# Substitutions in a two-helix minibinder against a DUF7674 domain-containing protein

## The target surface and the starting design

The target was a DUF7674 domain-containing protein from Bacteroidota, and the chain used may be one domain of it. The surface covered by the binder is mostly helical, with apolar and aromatic side chains at its centre and charged residues around them. All structures and binding outcomes described here were computed, not measured.

Target sequence: MKNQVTTVYKQAERFAEITKKAIITGNITRAKKCLDLAERLFATGSQETKNAISNVYIFSVSSFMELRHCSISNLFPKLLKAEYIKQINTSGV

Starting design, an 84-residue minibinder: QLSEADVIEIIRMLYRAYRSLLKELEEMEEFEEEEEEEEEDGKKKKKKKLLERKRRLIRRRFRSIVRKILKNNGLEPYIKALDN

Folding the sequences together gives this model.
Amino acid sequence: MKNQVTTVYKQAERFAEITKKAIITGNITRAKKCLDLAERLFATGSQETKNAISNVYIFSVSSFMELRHCSISNLFPKLLKAEYIKQINTSGV
Amino acid sequence: QLSEADVIEIIRMLYRAYRSLLKELEEMEEFEEEEEEEEEDGKKKKKKKLLERKRRLIRRRFRSIVRKILKNNGLEPYIKALDN
Repeated sequence: MKNQVTTVYKQAERFAEITKKAIITGNITRAKKCLDLAERLFATGSQETKNAISNVYIFSVSSFMELRHCSISNLFPKLLKAEYIKQINTSGV
Repeated sequence: QLSEADVIEIIRMLYRAYRSLLKELEEMEEFEEEEEEEEEDGKKKKKKKLLERKRRLIRRRFRSIVRKILKNNGLEPYIKALDN
């Protein structure tokens, strides 16, 4: 049986790609639904789910939004935004 | 604590995301070169500095995440490779 942590990380990677596609196509409603789901997973998920959202999903989606000049402040829900800010502060930027 | 094989797989996933972001930056640089033929030199310099700053920020975030994962799983020797 495959390790569940790597499966959760693979799911987070795929989810990040889906979210980025919604942003690229201008489907803001779908993008917000994706971010809300990620918020719920981060808020209520296992520690490994929280780690996958933080390390893969938030990194990938927030960096993509910064490149595209898409407002993280307007789109990220509260917990995702706080985690993003924590990552920026921790990385020395 | 995850096995070394699982950690490597996770880092490969992060690396794919990082490479994808670098490709976005390359496309932005190519597009701006086409438009910069019609722009003032000062604006051209400012845009290049901005893109390079974004590149460094993404790299720094990527390295910070990988570093944390390696450290948390007892793989500190791999961190030395990142610092070089």

On the target, Y9, V56, F59, F64, L67 and I88 offer greasy contact, while K10, E13, E66 and R68 offer charge. Binder helix 1 ran along V5 to E13 and on towards F64 and R68. Binder helix 2 crossed F59 and reached Y84 to V93. The starting design served as the first baseline, and each candidate was compared with the baseline of its moment.

## E24L + L25M + F62L

Three binder positions changed together. In the baseline, E24 on helix 1 lay against target F64 and formed a salt bridge with R68, its neighbour L25 only grazed L67, and F62 on helix 2 rested on F59. Predicted binding was essentially unchanged, and the baseline was kept. L24 gave up the salt bridge but nestled among F64, L67 and R68, M25 made firmer contact with L67, and L62 stayed on F59. Added apolar contact may have offset the lost charge pairing.

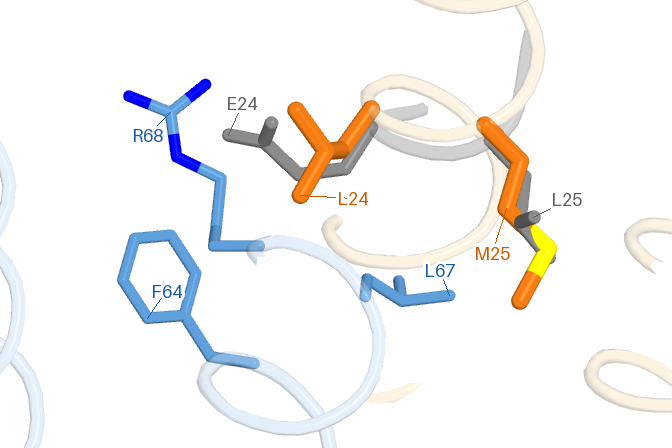
Close-up of E24L and L25M, with the old side chains in gray, the new ones in orange and target residues F64, L67 and R68 in blue. Dashes in these pictures mark polar contacts in a single prediction; the discussion ignores those that don't recur across predictions.

## Y18V + R61L

Y18 on helix 1 brushed target F59. R61 on helix 2 did far more: it lay against F59, Y84 and I88 and hydrogen-bonded to S62, S63 and Q87. With both replaced, predicted binding was much weaker, and the baseline stood. The model gave no trustworthy placement, so no new contacts can be described. Leucine has neither the charge nor the hydrogen-bonding groups of arginine, which probably hurt, though Y18V was not tested apart.

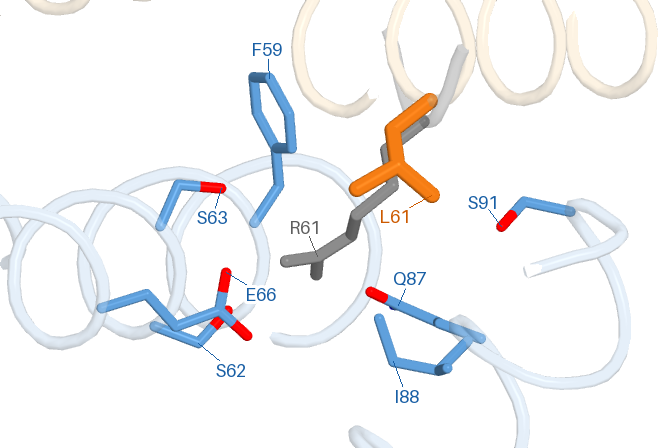
Close-up of R61L, laid onto the earlier design's pose, with target residues F59, S62, S63, E66, Q87, I88 and S91.

## E24Q + I69S

This candidate returned to E24, with its contact to F64 and salt bridge to R68, and also altered I69, a helix 2 residue lightly touching target N55. The pair was predicted to weaken binding greatly, so the baseline remained. Q24 kept F64 and added L67 but, being neutral, lost the salt bridge. S69 still only skimmed N55. The contacts do not explain so large a drop, since E24L had lost the same salt bridge at no predicted cost.

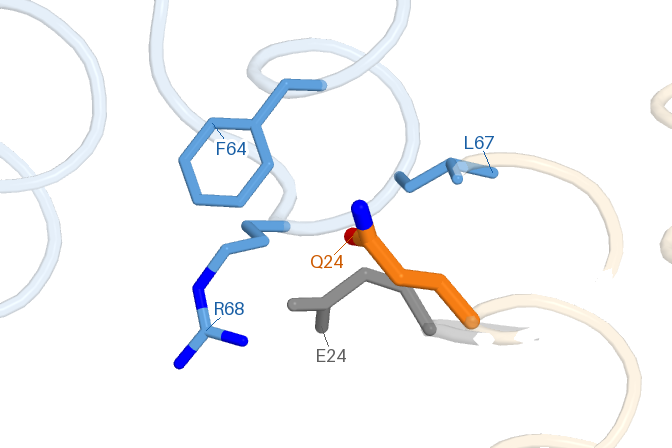
Close-up of E24Q with target residues F64, L67 and R68.

## L25F + M28Y + R61Q

In the baseline, L25 touched target L67 lightly, M28 sat squarely on it, and R61 held its network with F59, S62, S63, Y84, Q87 and I88. Predicted binding was much reduced by the three substitutions, and the baseline was retained. F25 and Y28 both met L67, and Y28 added a hydrogen bond to H69. Q61, however, kept only F59, while K54 and I58 came away from L67. The likeliest reason is that uncharged glutamine could not replace arginine's contacts, though the trio was tested only as a group.

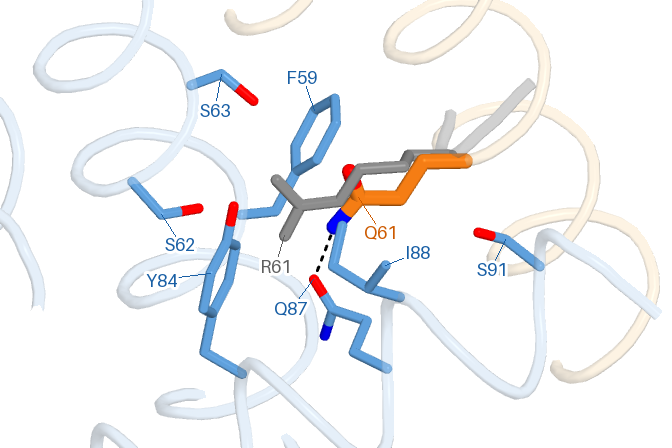
Close-up of R61Q with target residues F59, S62, S63, Y84, Q87, I88 and S91.

## I10T + R16L + K54M

Here I10 lay against target T6 and Y9, R16 paired with E13 in a salt bridge, and K54 rested on L67 while its side chain hydrogen-bonded to the backbone of E66. The candidate's predicted binding was weaker, and the baseline did not move. T10 retained only Y9, L16 found no lasting partner, and M54 settled on E66 and L67. D6 also lost its hydrogen bond to N3. Leucine cannot pair with an acidic residue, which may account for part of the loss.

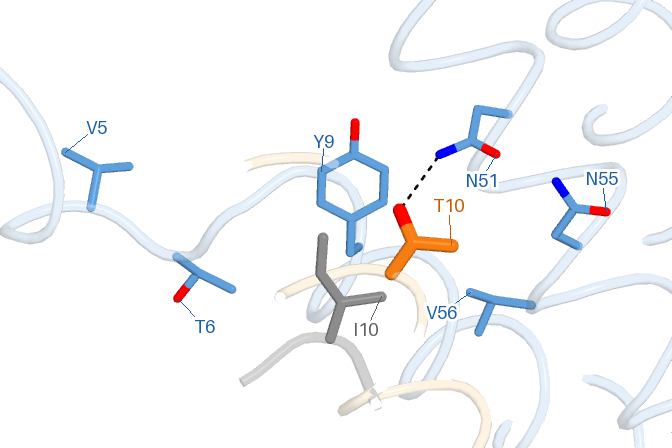
Close-up of I10T with target residues V5, T6, Y9, N51, N55 and V56.

## L21W + K54L + I69V

L21 sat among target F59, S63 and F64, K54 held L67 and the E66 backbone, and I69 skimmed N55. Together these substitutions were predicted to weaken binding, so the baseline was unchanged. W21 rested on S63 and L67, and its side chain hydrogen-bonded to the S63 backbone, but it left F59 and F64. L54 had no steady contact, and V69 behaved like I69. Tryptophan is much larger than leucine and may not have fitted the same space.

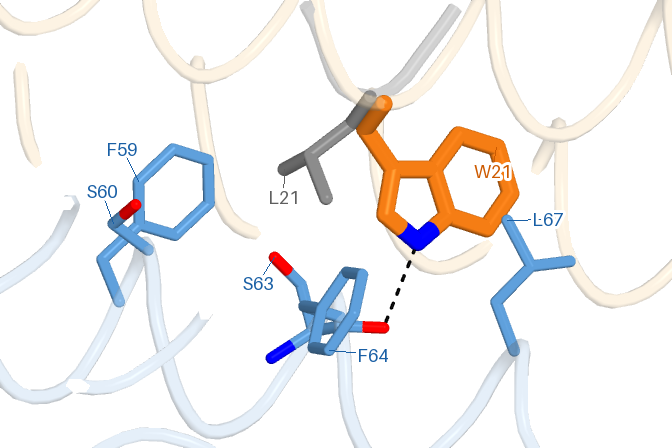
Close-up of L21W with target residues F59, S60, S63, F64 and L67.

## R16Q + I65T

R16 again stood in its salt bridge with target E13, while I65 on helix 2 rested on N55 and F59. Predicted binding was much weaker with both replaced, and the baseline was kept. Q16 reached nothing steadily, and T65 held N55 but not F59. D6, though not itself altered, lost N3 and T6. The smaller, more polar threonine probably suited F59 less well, but the share of each substitution is unknown.

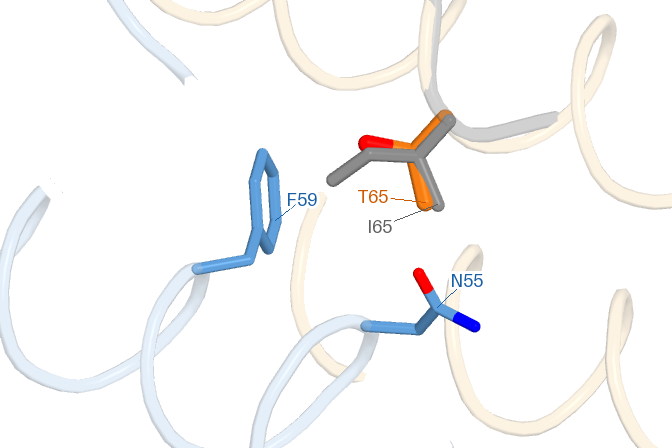
Close-up of I65T with target residues N55 and F59.

## M28E + R61H + F62L

These positions faced target L67 (M28), the F59, S62, S63, Y84, Q87 and I88 cluster (R61), and F59 (F62). The outcome was a large predicted loss of binding, and the baseline stayed in place. The binder shifted in the model. E28 came only loosely near R68, and L62 kept F59. H61 still touched F59, Q87 and I88 and hydrogen-bonded to Q87, but lost S62, S63 and Y84. Histidine is shorter than arginine, a plausible reason for the smaller network.

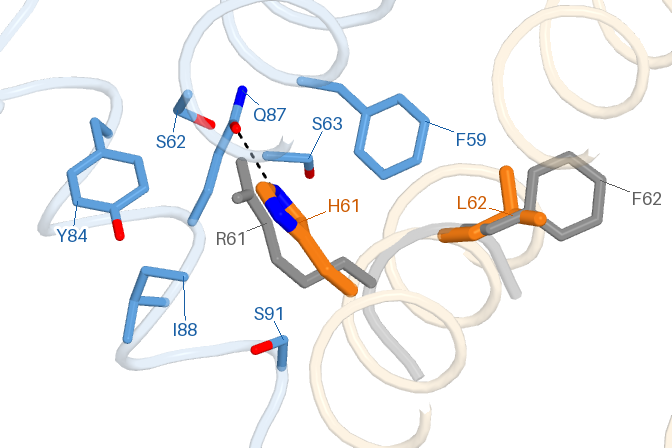
Close-up of R61H and F62L with target residues F59, S62, S63, Y84, Q87, I88 and S91.

## E24S + S64A + I65Y

The baseline residues were E24, on target F64 and R68; S64, against S91; and I65, on N55 and F59. Predicted binding was about the same as before, and the baseline was not replaced. The pose shifted. S24 and A64 made only light contact, whereas Y65 hydrogen-bonded to N55 and Q87 and rested on both as well as on F59. At the far end, L2 left V5 and D6 left N3. Tyrosine's aromatic ring and polar hydroxyl may have compensated for contacts lost elsewhere.

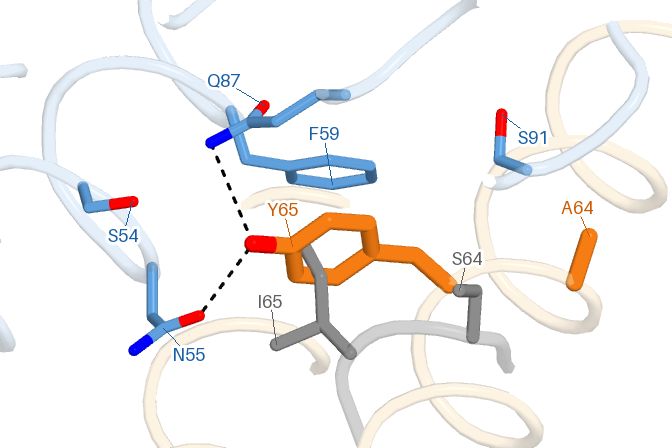
Close-up of I65Y and S64A with target residues S54, N55, F59, Q87 and S91.

## I10F + M28S

I10 sat on target T6 and Y9, and M28 on L67, both from helix 1. Replacing them was predicted to weaken binding greatly, and the baseline was carried on. No reliable placement emerged, so the new contacts are unknown. Phenylalanine is bulkier than isoleucine, and serine lacks methionine's apolar surface; either could have contributed.

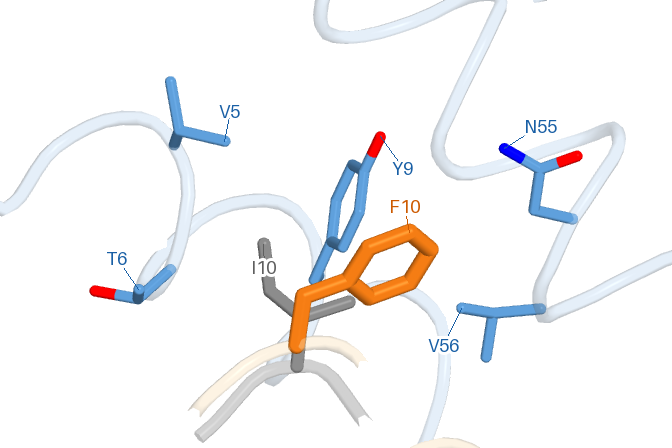
Close-up of I10F with target residues V5, T6, Y9, N55 and V56.

## L14H + R60Q

L14 on helix 1 lay against target V56, and R60 on helix 2 grazed S91, G92 and V93. The candidate's predicted binding fell steeply, leaving the baseline as it was. The model again offered no dependable pose. A polar histidine beside apolar V56 is a plausible weakness, but R60Q cannot be excluded as a cause.

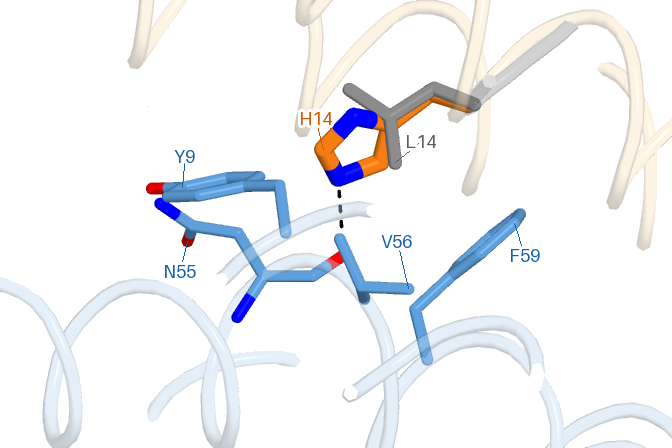
Close-up of L14H with target residues Y9, N55, V56 and F59.

## M13F + L14F + E24M

Before substitution, M13 touched target Y9, K10 and E13, L14 touched V56, and E24 held F64 and R68. Predicted binding was much weaker, and the baseline persisted. Yet F13 kept all three of its partners, F14 reached N55, V56 and F59, and M24 met F64 and L67. The salt bridges from E24 to R68 and from E9 to K10 were gone. These contacts do not clearly explain the size of the loss.

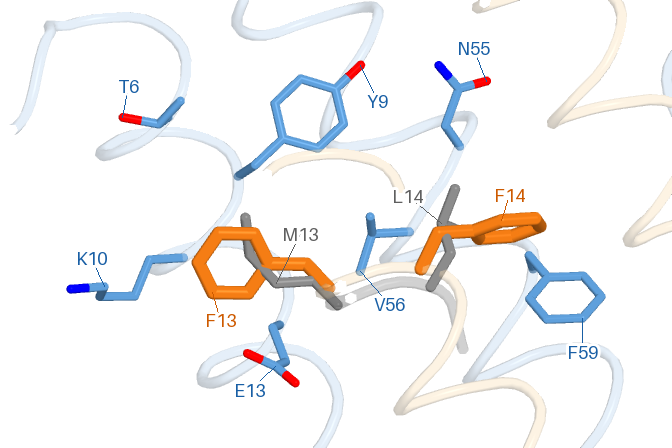
Close-up of M13F and L14F with target residues T6, Y9, K10, E13, N55, V56 and F59.

## D6E + M13V

D6, near the start of helix 1, hydrogen-bonded to target N3 and lay against N3 and T6. M13 covered Y9, K10 and E13. Predicted binding was stronger with both substitutions, and this candidate became the new baseline. E6 kept only a faint touch on T6. V13 met Y9, E13 and V56, while I10 gained V5 and L14 moved from V56 to F59. The smaller valine may have let its neighbours settle differently, although D6E was never separated from it.

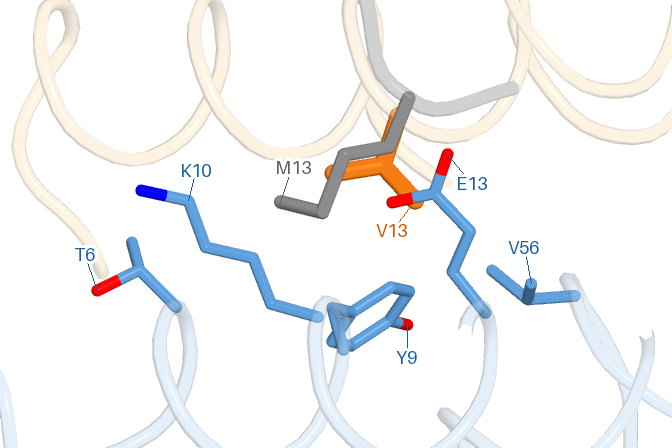
Close-up of M13V with target residues T6, Y9, K10, E13 and V56.

## A17V + M28V + L57I

In the new baseline, A17 lay on target F59, M28 on L67, and L57 of helix 2 on V93. The three substitutions were predicted to strengthen binding further, and all were carried forward. V17 covered S60 as well as F59, V28 touched L67 only lightly, and I57 stayed on V93. L14 returned to V56, and E27 formed a salt bridge with R68. Valine offers more apolar surface than alanine, a likely benefit beside F59, but the gain belongs to the group.

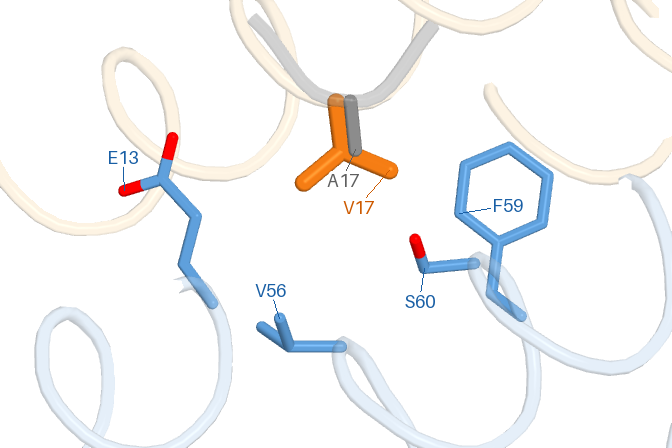
Close-up of A17V with target residues E13, V56, F59 and S60.

## L2F + L21R + F62I

L2, just before helix 1, touched target V5; L21 sat among F59, S63 and F64; F62 lay on F59. Predicted binding was much weaker than the updated baseline, which was kept. F2 and I62 held their old partners. R21 hydrogen-bonded to S60 and rested on S63 and F64, but lost F59 and brought its positive charge close to K20. Repulsion between these like charges is a reasonable explanation. E24 and E27 also lost their salt bridges with R68, E24 pairing with K20 instead.

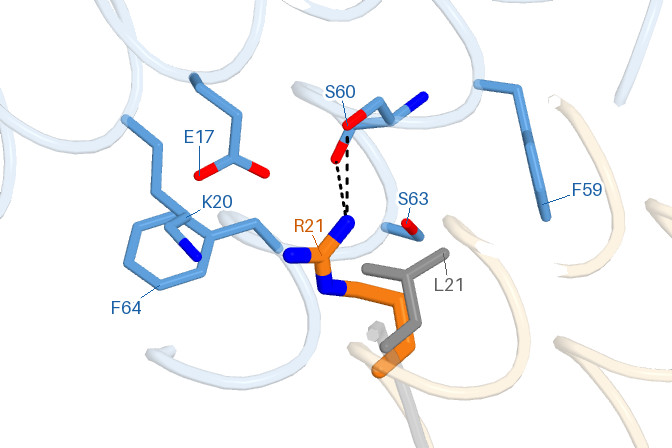
Close-up of L21R with target residues E17, K20, F59, S60, S63 and F64.

## V17Y + E27Q + R61Q

V17 lay on target F59 and S60, E27 paired with R68, and R61 kept its contacts with F59, Y84 and I88 and its hydrogen bonds to S62, S63 and Q87. This combination was predicted to weaken binding severely, and the baseline held. No credible pose was obtained. Glutamine lacks the charge of both glutamate and arginine, which may have mattered, but tyrosine's added bulk at position 17 is another possibility.

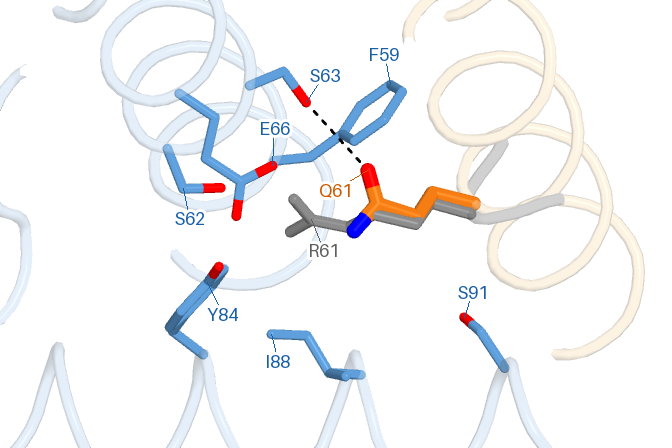
Close-up of R61Q with target residues F59, S62, S63, E66, Y84, I88 and S91.

## The resulting design

The overall best design carried D6E + M13V + A17V + M28V + L57I. Its predicted binding was much stronger than that of the starting design, and its interface was modelled with confidence.

Final design: QLSEAEVIEIIRVLYRVYRSLLKELEEVEEFEEEEEEEEEDGKKKKKKKLLERKRRIIRRRFRSIVRKILKNNGLEPYIKALDN

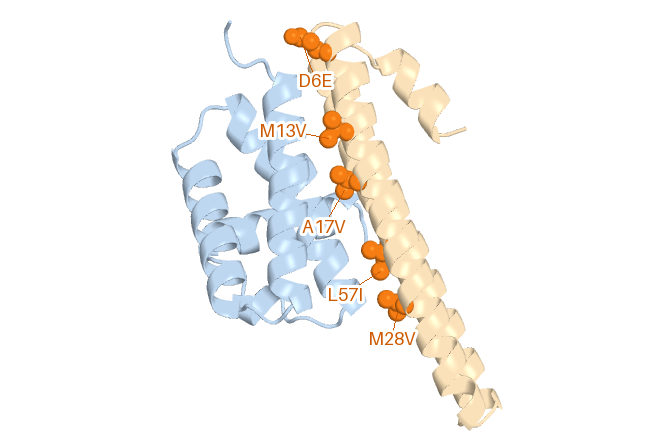
The whole final complex, with the target in pale blue, the binder in pale orange and the side chains that differ from the start as orange spheres.

## What this target wants from a binder

The predictions favor an apolar stripe on binder helix 1, with isoleucine at 10, valine at 13 and 17, and leucine at 14 and 21, facing target V5, Y9, V56, F59 and F64. Larger or more polar replacements in this stripe appeared only in weakened candidates, always with other substitutions. At position 28, valine was accepted, whereas serine, glutamate and tyrosine accompanied losses.

On helix 2, arginine at 61 is the most consistent feature. Leucine, histidine and glutamine there all came with large predicted losses, though never alone. Nearby, I58 and F62 cover F59, and leucine at 62 was tolerated once. Position 65 seems to want isoleucine or tyrosine against N55 and F59, rather than threonine. Isoleucine at 57 suits V93.

Charge is best matched to its surroundings: R16 opposite E13, E9 opposite K10, and no positive charge at 21 beside K20. The E24 salt bridge with R68 looks less essential, since leucine and serine there left predicted binding unchanged, while glutamine and methionine appeared in much weaker combinations. The predictions therefore favor preserving R61 and the compact apolar stripe, and avoiding bulk or misplaced charge along helix 1.